User: A leucine that offers a binder both its side chain and its backbone marks this site on a Novosphingobium protein containing the C-terminal domain of the microcin J25-processing protein McjB.

The target sequence is MTLEALLRLCAAWLLVRFVPLRRWRDRLGTVVTTDQIAALPPADPQAIAEARRLALHVERAAPRLPFATKCLPRAIALARMLQARDQSYCLRIATRPAHERGDRDDLHAWVEIGGAKVIGDLPGTWVVLLNLLD

The starting minibinder is SRRRRMRRVAERALARAEGEVAEVVRYVLRALERATSFEQYNQDQLILVVTFMERHLRPGSPQENVLVEVLVELIDNLIDIFEWGGTDADDR

Predicted structure:
């Protein structure tokens, strides 16, 4: 479990570092609107709990790497672990509203299952830029 | 450079763009030529493009894919800036 998370996180980091988004986004899902995400039915609570368990393995793996991993590689790593388990998810990329910007950490990414955040749950207001539904 | 790549992406999108979508892509290109901060440029244009897509295009419209290509490049520029420091994006 944690070894799988370690490999997935390393692969995700390399992907983000060296490969443009346009080349890998299709592998993580289909572009959908925020309204389409809001219309999705709630997910099985057991599926949410399992995804959160997998996310803990991703977060435990992160400090074992010789490089820092931020929100996007972690979200991708979890998404790939969910794909391997045939679990549907939405990967979301967002920024802070214009009046809150000016910080270098204005870009954030996370994963949801049925509207529940399972990794990257940060408080605050976000303007969603891209939804990748799988 | 990422600025040159952004220009190429927007120019290819403009060649495919029609009507109001073409006007949005032209604005994205003109804003690039006037930009003093590439980071601020990408952030501002992301909001513009997303807002236009949500308010003026229906999901699945033929012109949506033109703007998705522009949007994805804008996001990729910010990923480079925020994940890797972005110091080389506009360097000489």
């Amino acid at each position: 479990m944690t070894l799988e998370a370690l490999l997935r996180l390393c692969a995700a980091w390399l992907l983000v570092r060296f490969v443009p988004l346009r080349r890998w986004r299709d592998r993580l899902g289909t572009v959908v609107t925020t309204d389409q995400i809001a219309a999705l039915p709630p997910a099985d609570p057991q599926a949410i709990a399992e995804a959160r368990r997998l996310a803990l393995h991703v977060e435990r793996a992160a400090p074992r790497l010789p490089f820092a991993t931020k929100c996007l590689p972690r979200a991708i790593a979890l998404a790939r672990m969910l794909q391997a388990r045939d679990q549907s998810y939405c990967l979301r990329i967002a920024t802070r509203p214009a009046h809150e910007r000016g910080d270098r950490d204005d870009l954030h990414a996370w994963v949801e299952i049925g509207g529940a955040k399972v990794i990257g749950d940060l408080p605050g207001t976000w303007v969603v830029l891209l939804n990748l539904l799988d | 450079s990422r600025r040159r790549r952004m220009r190429r992406v927007a120019e290819r999108a403009l060649a495919r763009a029609e009507g109001e979508v073409a006007e949005v892509v032209r604005y994205v290109l003109r804003a690039l030529e006037r930009a003093t901060s590439f980071e601020q440029y990408n952030q501002d244009q992301l909001i513009l493009v997303v807002t236009f897509m949500e308010r003026h295009l229906r999901p699945g419209s033929p012109q949506e894919n033109v703007l998705v290509e522009v949007l994805v490049e804008l996001i990729d520029n910010l990923i480079d800036i925020f994940e890797w420091g972005g110091t080389d994006a506009d360097d000489r």

How do they meet?

Model: Binder helix 4 lies against that leucine, target Leu21, while helix 3 meets target Arg101, Val127 and Leu129. All structures and binding effects here are computed estimates, untested by experiment.

User: What does the first trial, p.Asp76Phe in the binder, do?

Model: Asp76, in helix 4, touches target Pro20 and Leu21 and hydrogen-bonds to the Leu21 backbone. The mutant comes out far behind in the prediction. It has no reliably modeled placement, perhaps because a bulky ring cannot replace that bond. The start remains the incumbent, the best design so far.

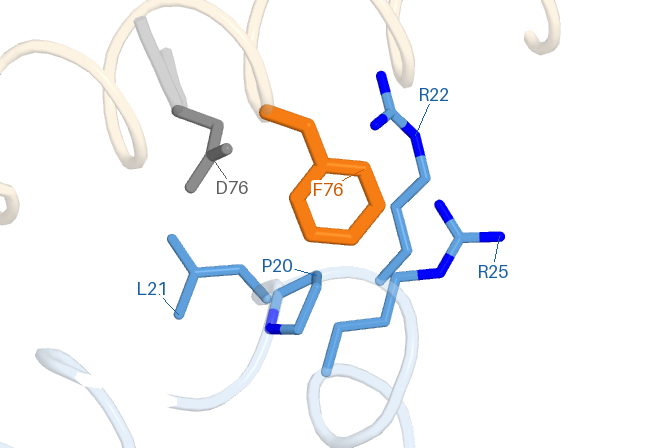
Binder p.Asp76Phe, with the old side chain gray, the new orange, and target Pro20, Leu21, Arg22 and Arg25 blue. These views use one predicted model apiece and draw its polar contacts as dashes; the text follows the consensus of the predictions, so the two can differ.

User: What about p.Gly85Asn?

Model: This binder loop glycine has no lasting target contact. The ranking hardly moves. Asparagine finds no partner either, and binder Ile47 loses touch with target Val127.

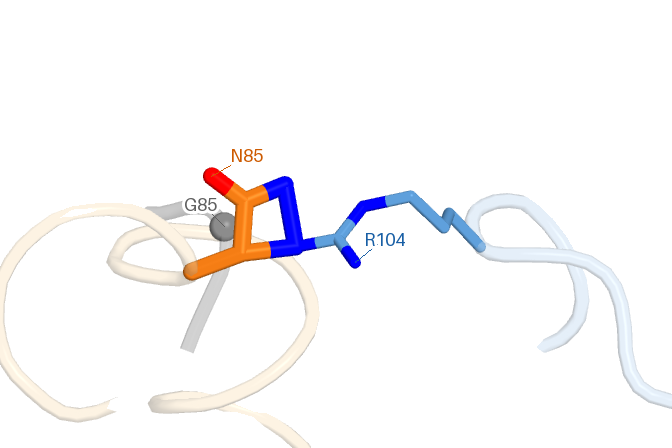
Binder p.Gly85Asn with target Arg104.

User: And p.Ser1Gly?

Model: Ser1, at the binder's tip, makes no consistent contact with the target. The variant ranks level with the incumbent, probably because glycine is just as uninvolved.

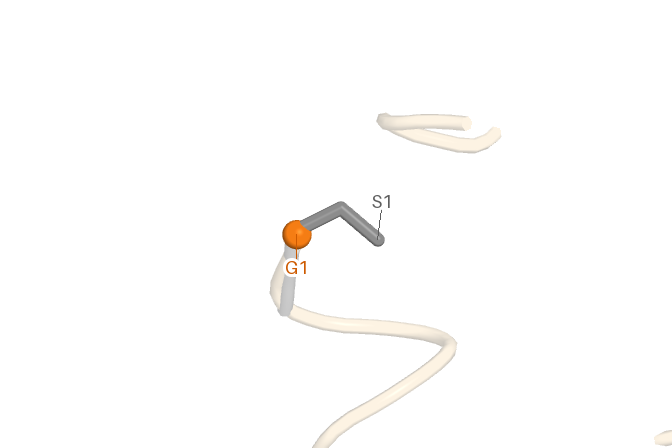
Binder p.Ser1Gly, with no target residue near enough to draw.

User: How does p.Glu83Gln fare?

Model: Glu83, in binder helix 4, rests against target Lys70. The prediction is about even. Glutamine has a backbone hydrogen bond with that lysine, and the negative charge seems dispensable.

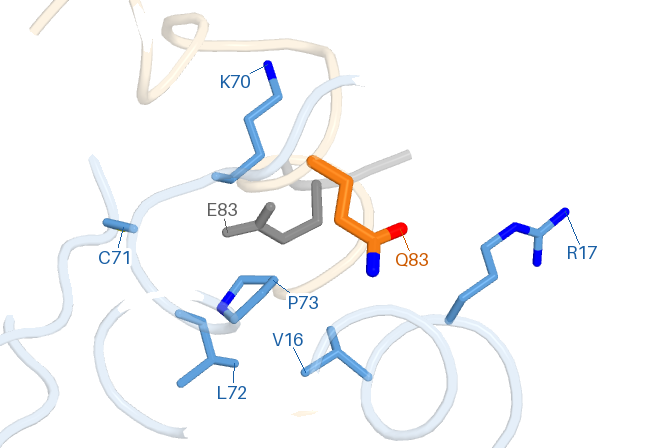
Binder p.Glu83Gln with target Val16, Arg17 and Lys70 through Pro73.

User: What happens with p.Val68Leu?

Model: Val68, also in helix 4, only grazes target Arg25. The mutant ranks higher and becomes the incumbent. Leucine settles against target Arg25 and Val31, so its longer reach probably helps, although binder Ile75 loses contact with target Ile93.

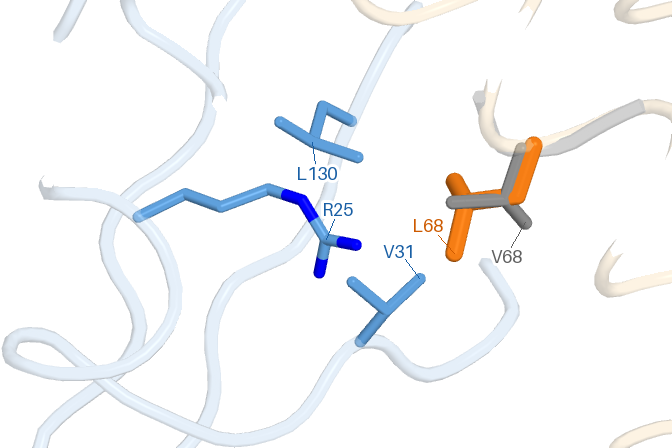
Binder p.Val68Leu with target Arg25, Val31 and Leu130.

User: And p.Asp76Met on that background?

Model: This removes the aspartate that touches target Pro20 and bonds to the Leu21 backbone. It ranks far lower. Methionine still touches both residues, but the hydrogen bond is gone and the binder shifts, its Trp84 leaving target Trp13 and Arg17. Together with the phenylalanine result, this suggests that nonpolar bulk cannot substitute for the bond.

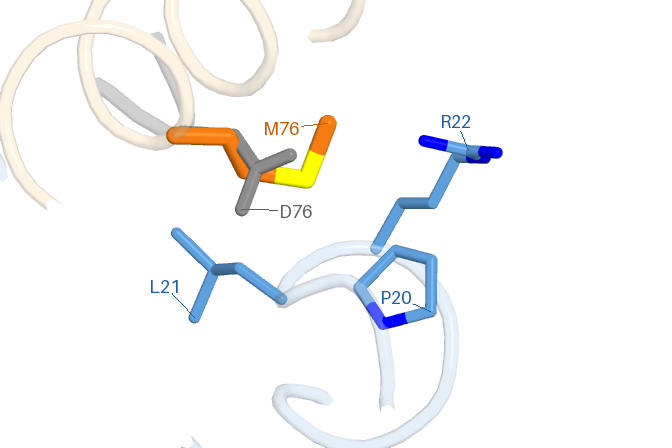
Binder p.Asp76Met with target Pro20, Leu21 and Arg22.

User: What does p.Phe82Leu do?

Model: Phe82, in binder helix 4, lies against target Arg104 and Leu107 and has a backbone hydrogen bond to target Lys70. The trial is roughly a tie. Leucine keeps only the bond, so the ring's packing apparently adds little.

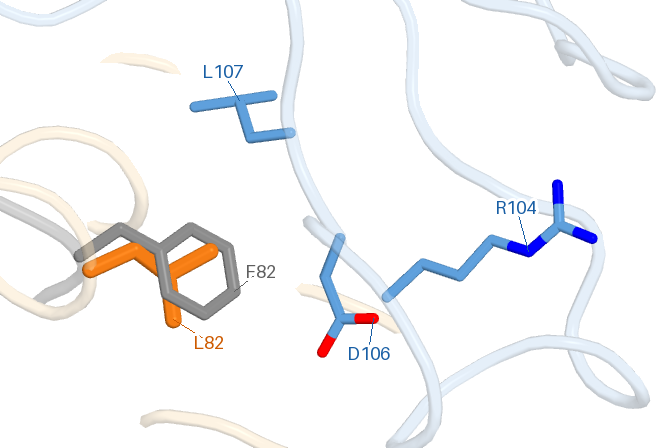
Binder p.Phe82Leu with target Arg104, Asp106 and Leu107.

User: What about p.Ile75Val?

Model: Ile75, in binder helix 4, nestles among target Leu21, Leu129 and Leu130. Valine comes out behind in the prediction. It touches target Leu21 and Ile93 but misses the other leucines, and is probably too short to span this hydrophobic patch.

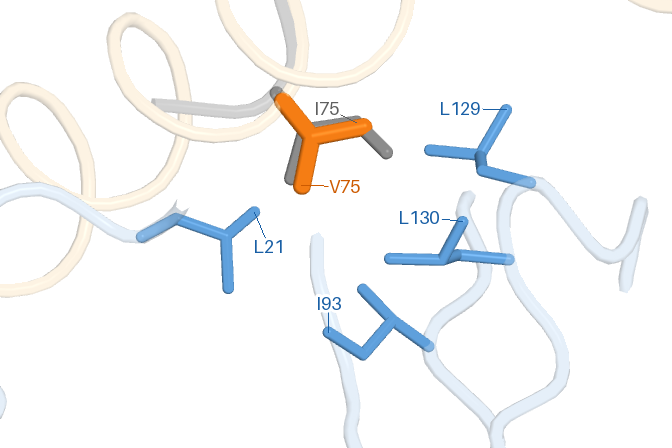
Binder p.Ile75Val with target Leu21, Ile93, Leu129 and Leu130.

User: And p.Val72Met?

Model: One helical turn earlier, binder Val72 sits against target Leu21, Arg22 and Arg25. The mutant ranks far lower. Methionine keeps those neighbors and adds target Leu130, so the contacts do not explain the drop; crowding is one possibility.

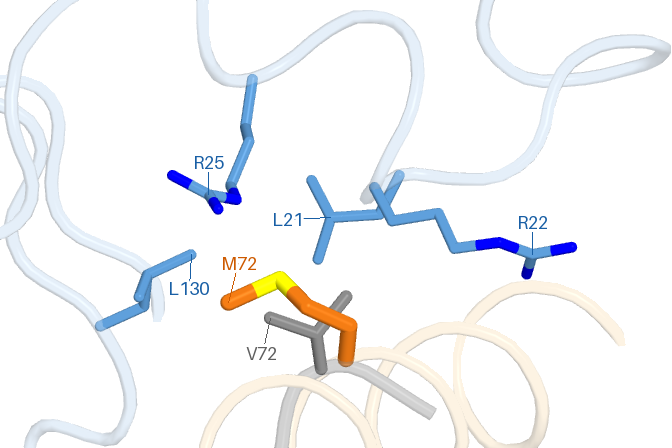
Binder p.Val72Met with target Leu21, Arg22, Arg25 and Leu130.

User: How does p.Trp84Arg fare?

Model: Trp84, at the end of binder helix 4, leans on target Trp13 and Arg17. Arginine comes out far ahead in the prediction and joins Leu68 in the incumbent. It still touches Arg17 and hydrogen-bonds to the backbone of target Val16, Arg17 and Val19. Carbonyl oxygens left exposed where a helix ends suit arginine's donors and positive charge, which likely explains the gain. Binder Leu78 and Ile79 also pick up target Leu107 and Leu21, respectively.

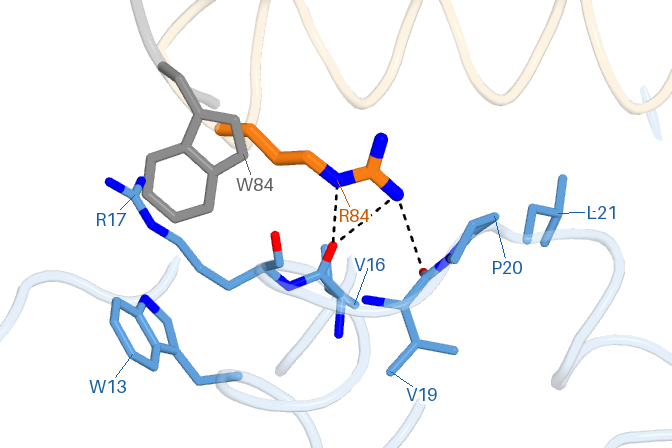
Binder p.Trp84Arg with target Trp13, Val16, Arg17 and Val19 through Leu21.

User: What happens with p.Leu46Ile?

Model: Leu46, in binder helix 3, contacts target Leu129. This variant ranks lower. Isoleucine keeps that contact, while binder Glu54 replaces Pro59 against target Thr33 and binder Glu83 loses target Leu107. Branching next to the backbone may fit this helical position less well.

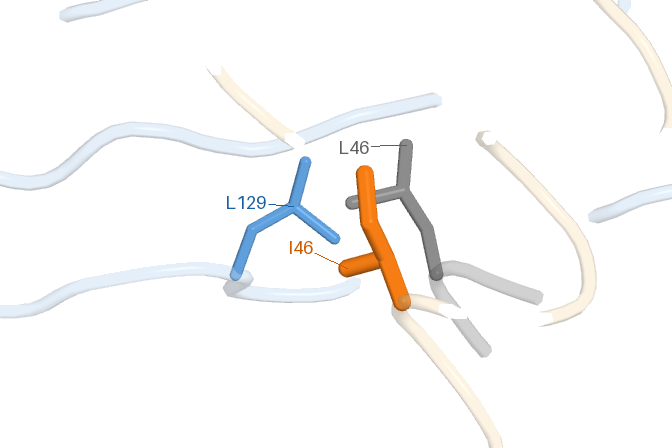
Binder p.Leu46Ile with target Leu129.

User: And p.Glu39Lys?

Model: Glu39, in binder helix 3, sits near target Asp106, another negative charge. Reversing its charge leaves the ranking essentially unchanged. Lysine only brushes target Gly102, Asp103 and Asp106, perhaps too loosely to matter.

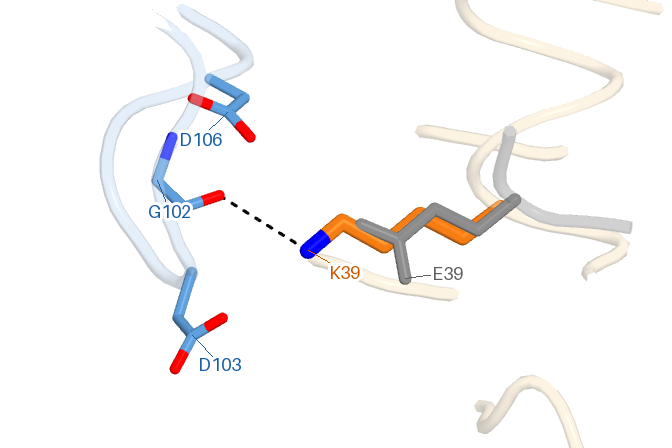
Binder p.Glu39Lys with target Gly102, Asp103 and Asp106.

User: What does p.Glu64Trp do?

Model: Glu64, in binder helix 4, scarcely reaches target Thr33. Mutant and incumbent come out about even. Tryptophan lies against that threonine, but binder Ile47 and Glu83 lose target Val127 and Leu107, respectively, which may offset any benefit.

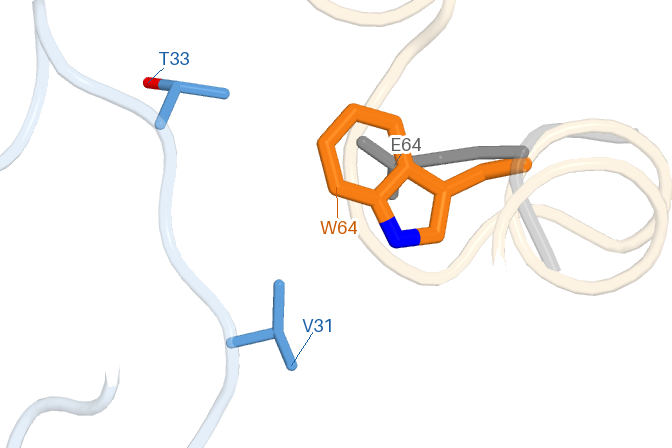
Binder p.Glu64Trp with target Val31 and Thr33.

User: What about p.Glu83Asn?

Model: In the incumbent, Glu83 touches target Val16, Lys70 and Leu107. The ranking holds steady. Asparagine retains only Val16, and binder Arg84 loses a backbone hydrogen bond to target Arg17. As with glutamine, the position appears tolerant.

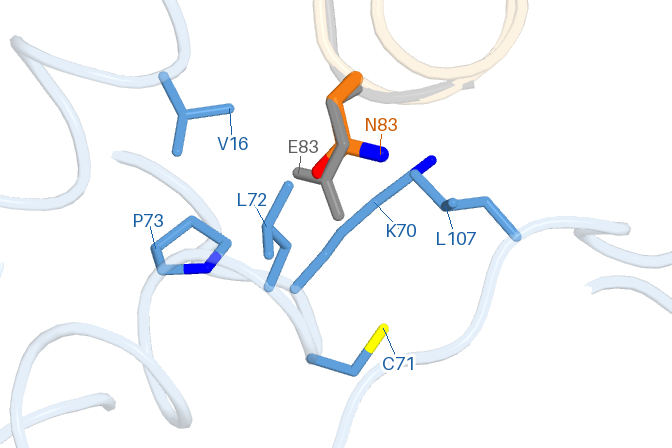
Binder p.Glu83Asn with target Val16, Lys70 through Pro73, and Leu107.

User: And p.Leu68Phe?

Model: Binder Leu68 now rests on target Val31. Phenylalanine ranks about the same, so leucine stays. The ring reaches target Arg25, Val31 and Leu130, while binder Val72 loses Arg25. Bulk beyond leucine seems to bring no net gain.

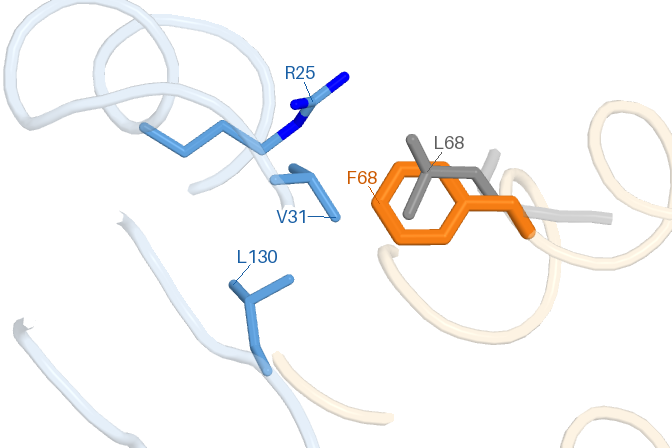
Binder p.Leu68Phe with target Arg25, Val31 and Leu130.

User: How does p.Leu46Ala fare?

Model: Binder Leu46 still lies against target Leu129. Alanine comes out ahead in the prediction and is kept. It preserves that contact, while binder Ile47 gains target Thr95, and binder Glu54 touches target Thr33 and hydrogen-bonds to the Thr34 backbone. Binder Pro59 and Glu83 lose some packing. A small side chain may let helix 3 settle in a way that neither leucine nor isoleucine allows.

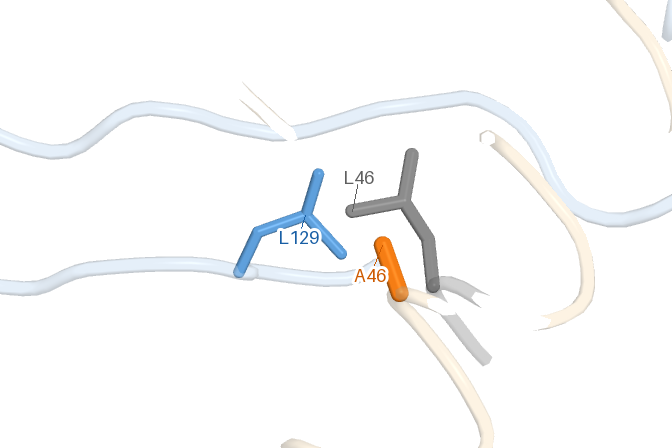
Binder p.Leu46Ala with target Leu129.

User: Which design ranks highest overall?

Model: The one combining p.Leu46Ala, p.Val68Leu and p.Trp84Arg comes out far ahead of the start, with a confidently predicted interface.

Its sequence is SRRRRMRRVAERALARAEGEVAEVVRYVLRALERATSFEQYNQDQAILVVTFMERHLRPGSPQENVLLEVLVELIDNLIDIFERGGTDADDR

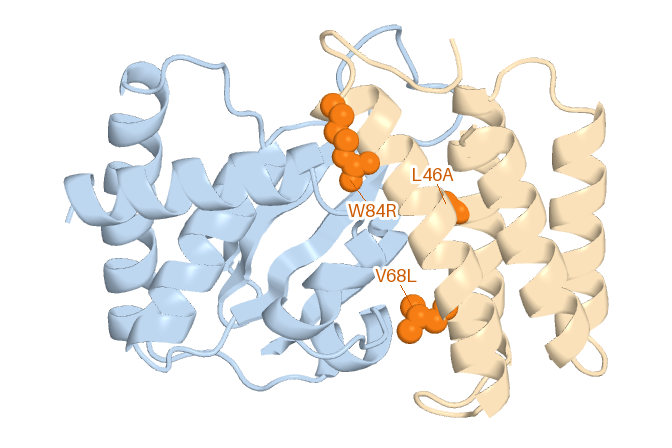
The final complex, with the target pale blue, the binder pale orange, and side chains that differ from the start as orange spheres.

User: What does this target want from a binder?

Model: The predictions favor hydrogen bonds from binder helix 4 to the target's backbone: aspartate at 76 for target Leu21, and arginine at 84 for target Val16 and Val19. They also favor nonpolar side chains of fitting size: compact valine at 72, isoleucine at 75 to span the target's leucines, and leucine or phenylalanine at 68 to reach target Val31.

On helix 3, they prefer alanine at 46 against target Leu129. Salt bridges from binder Asp44 to target Arg101 and binder Glu73 to target Arg22 persist, though no trial tests them. Binder positions 1, 39, 64, 82, 83 and 85 tolerate the mutations tried.

The predictions disfavor large hydrophobic residues at 76, methionine at 72, valine at 75 and isoleucine at 46, and extra contact alone does not ensure a higher rank.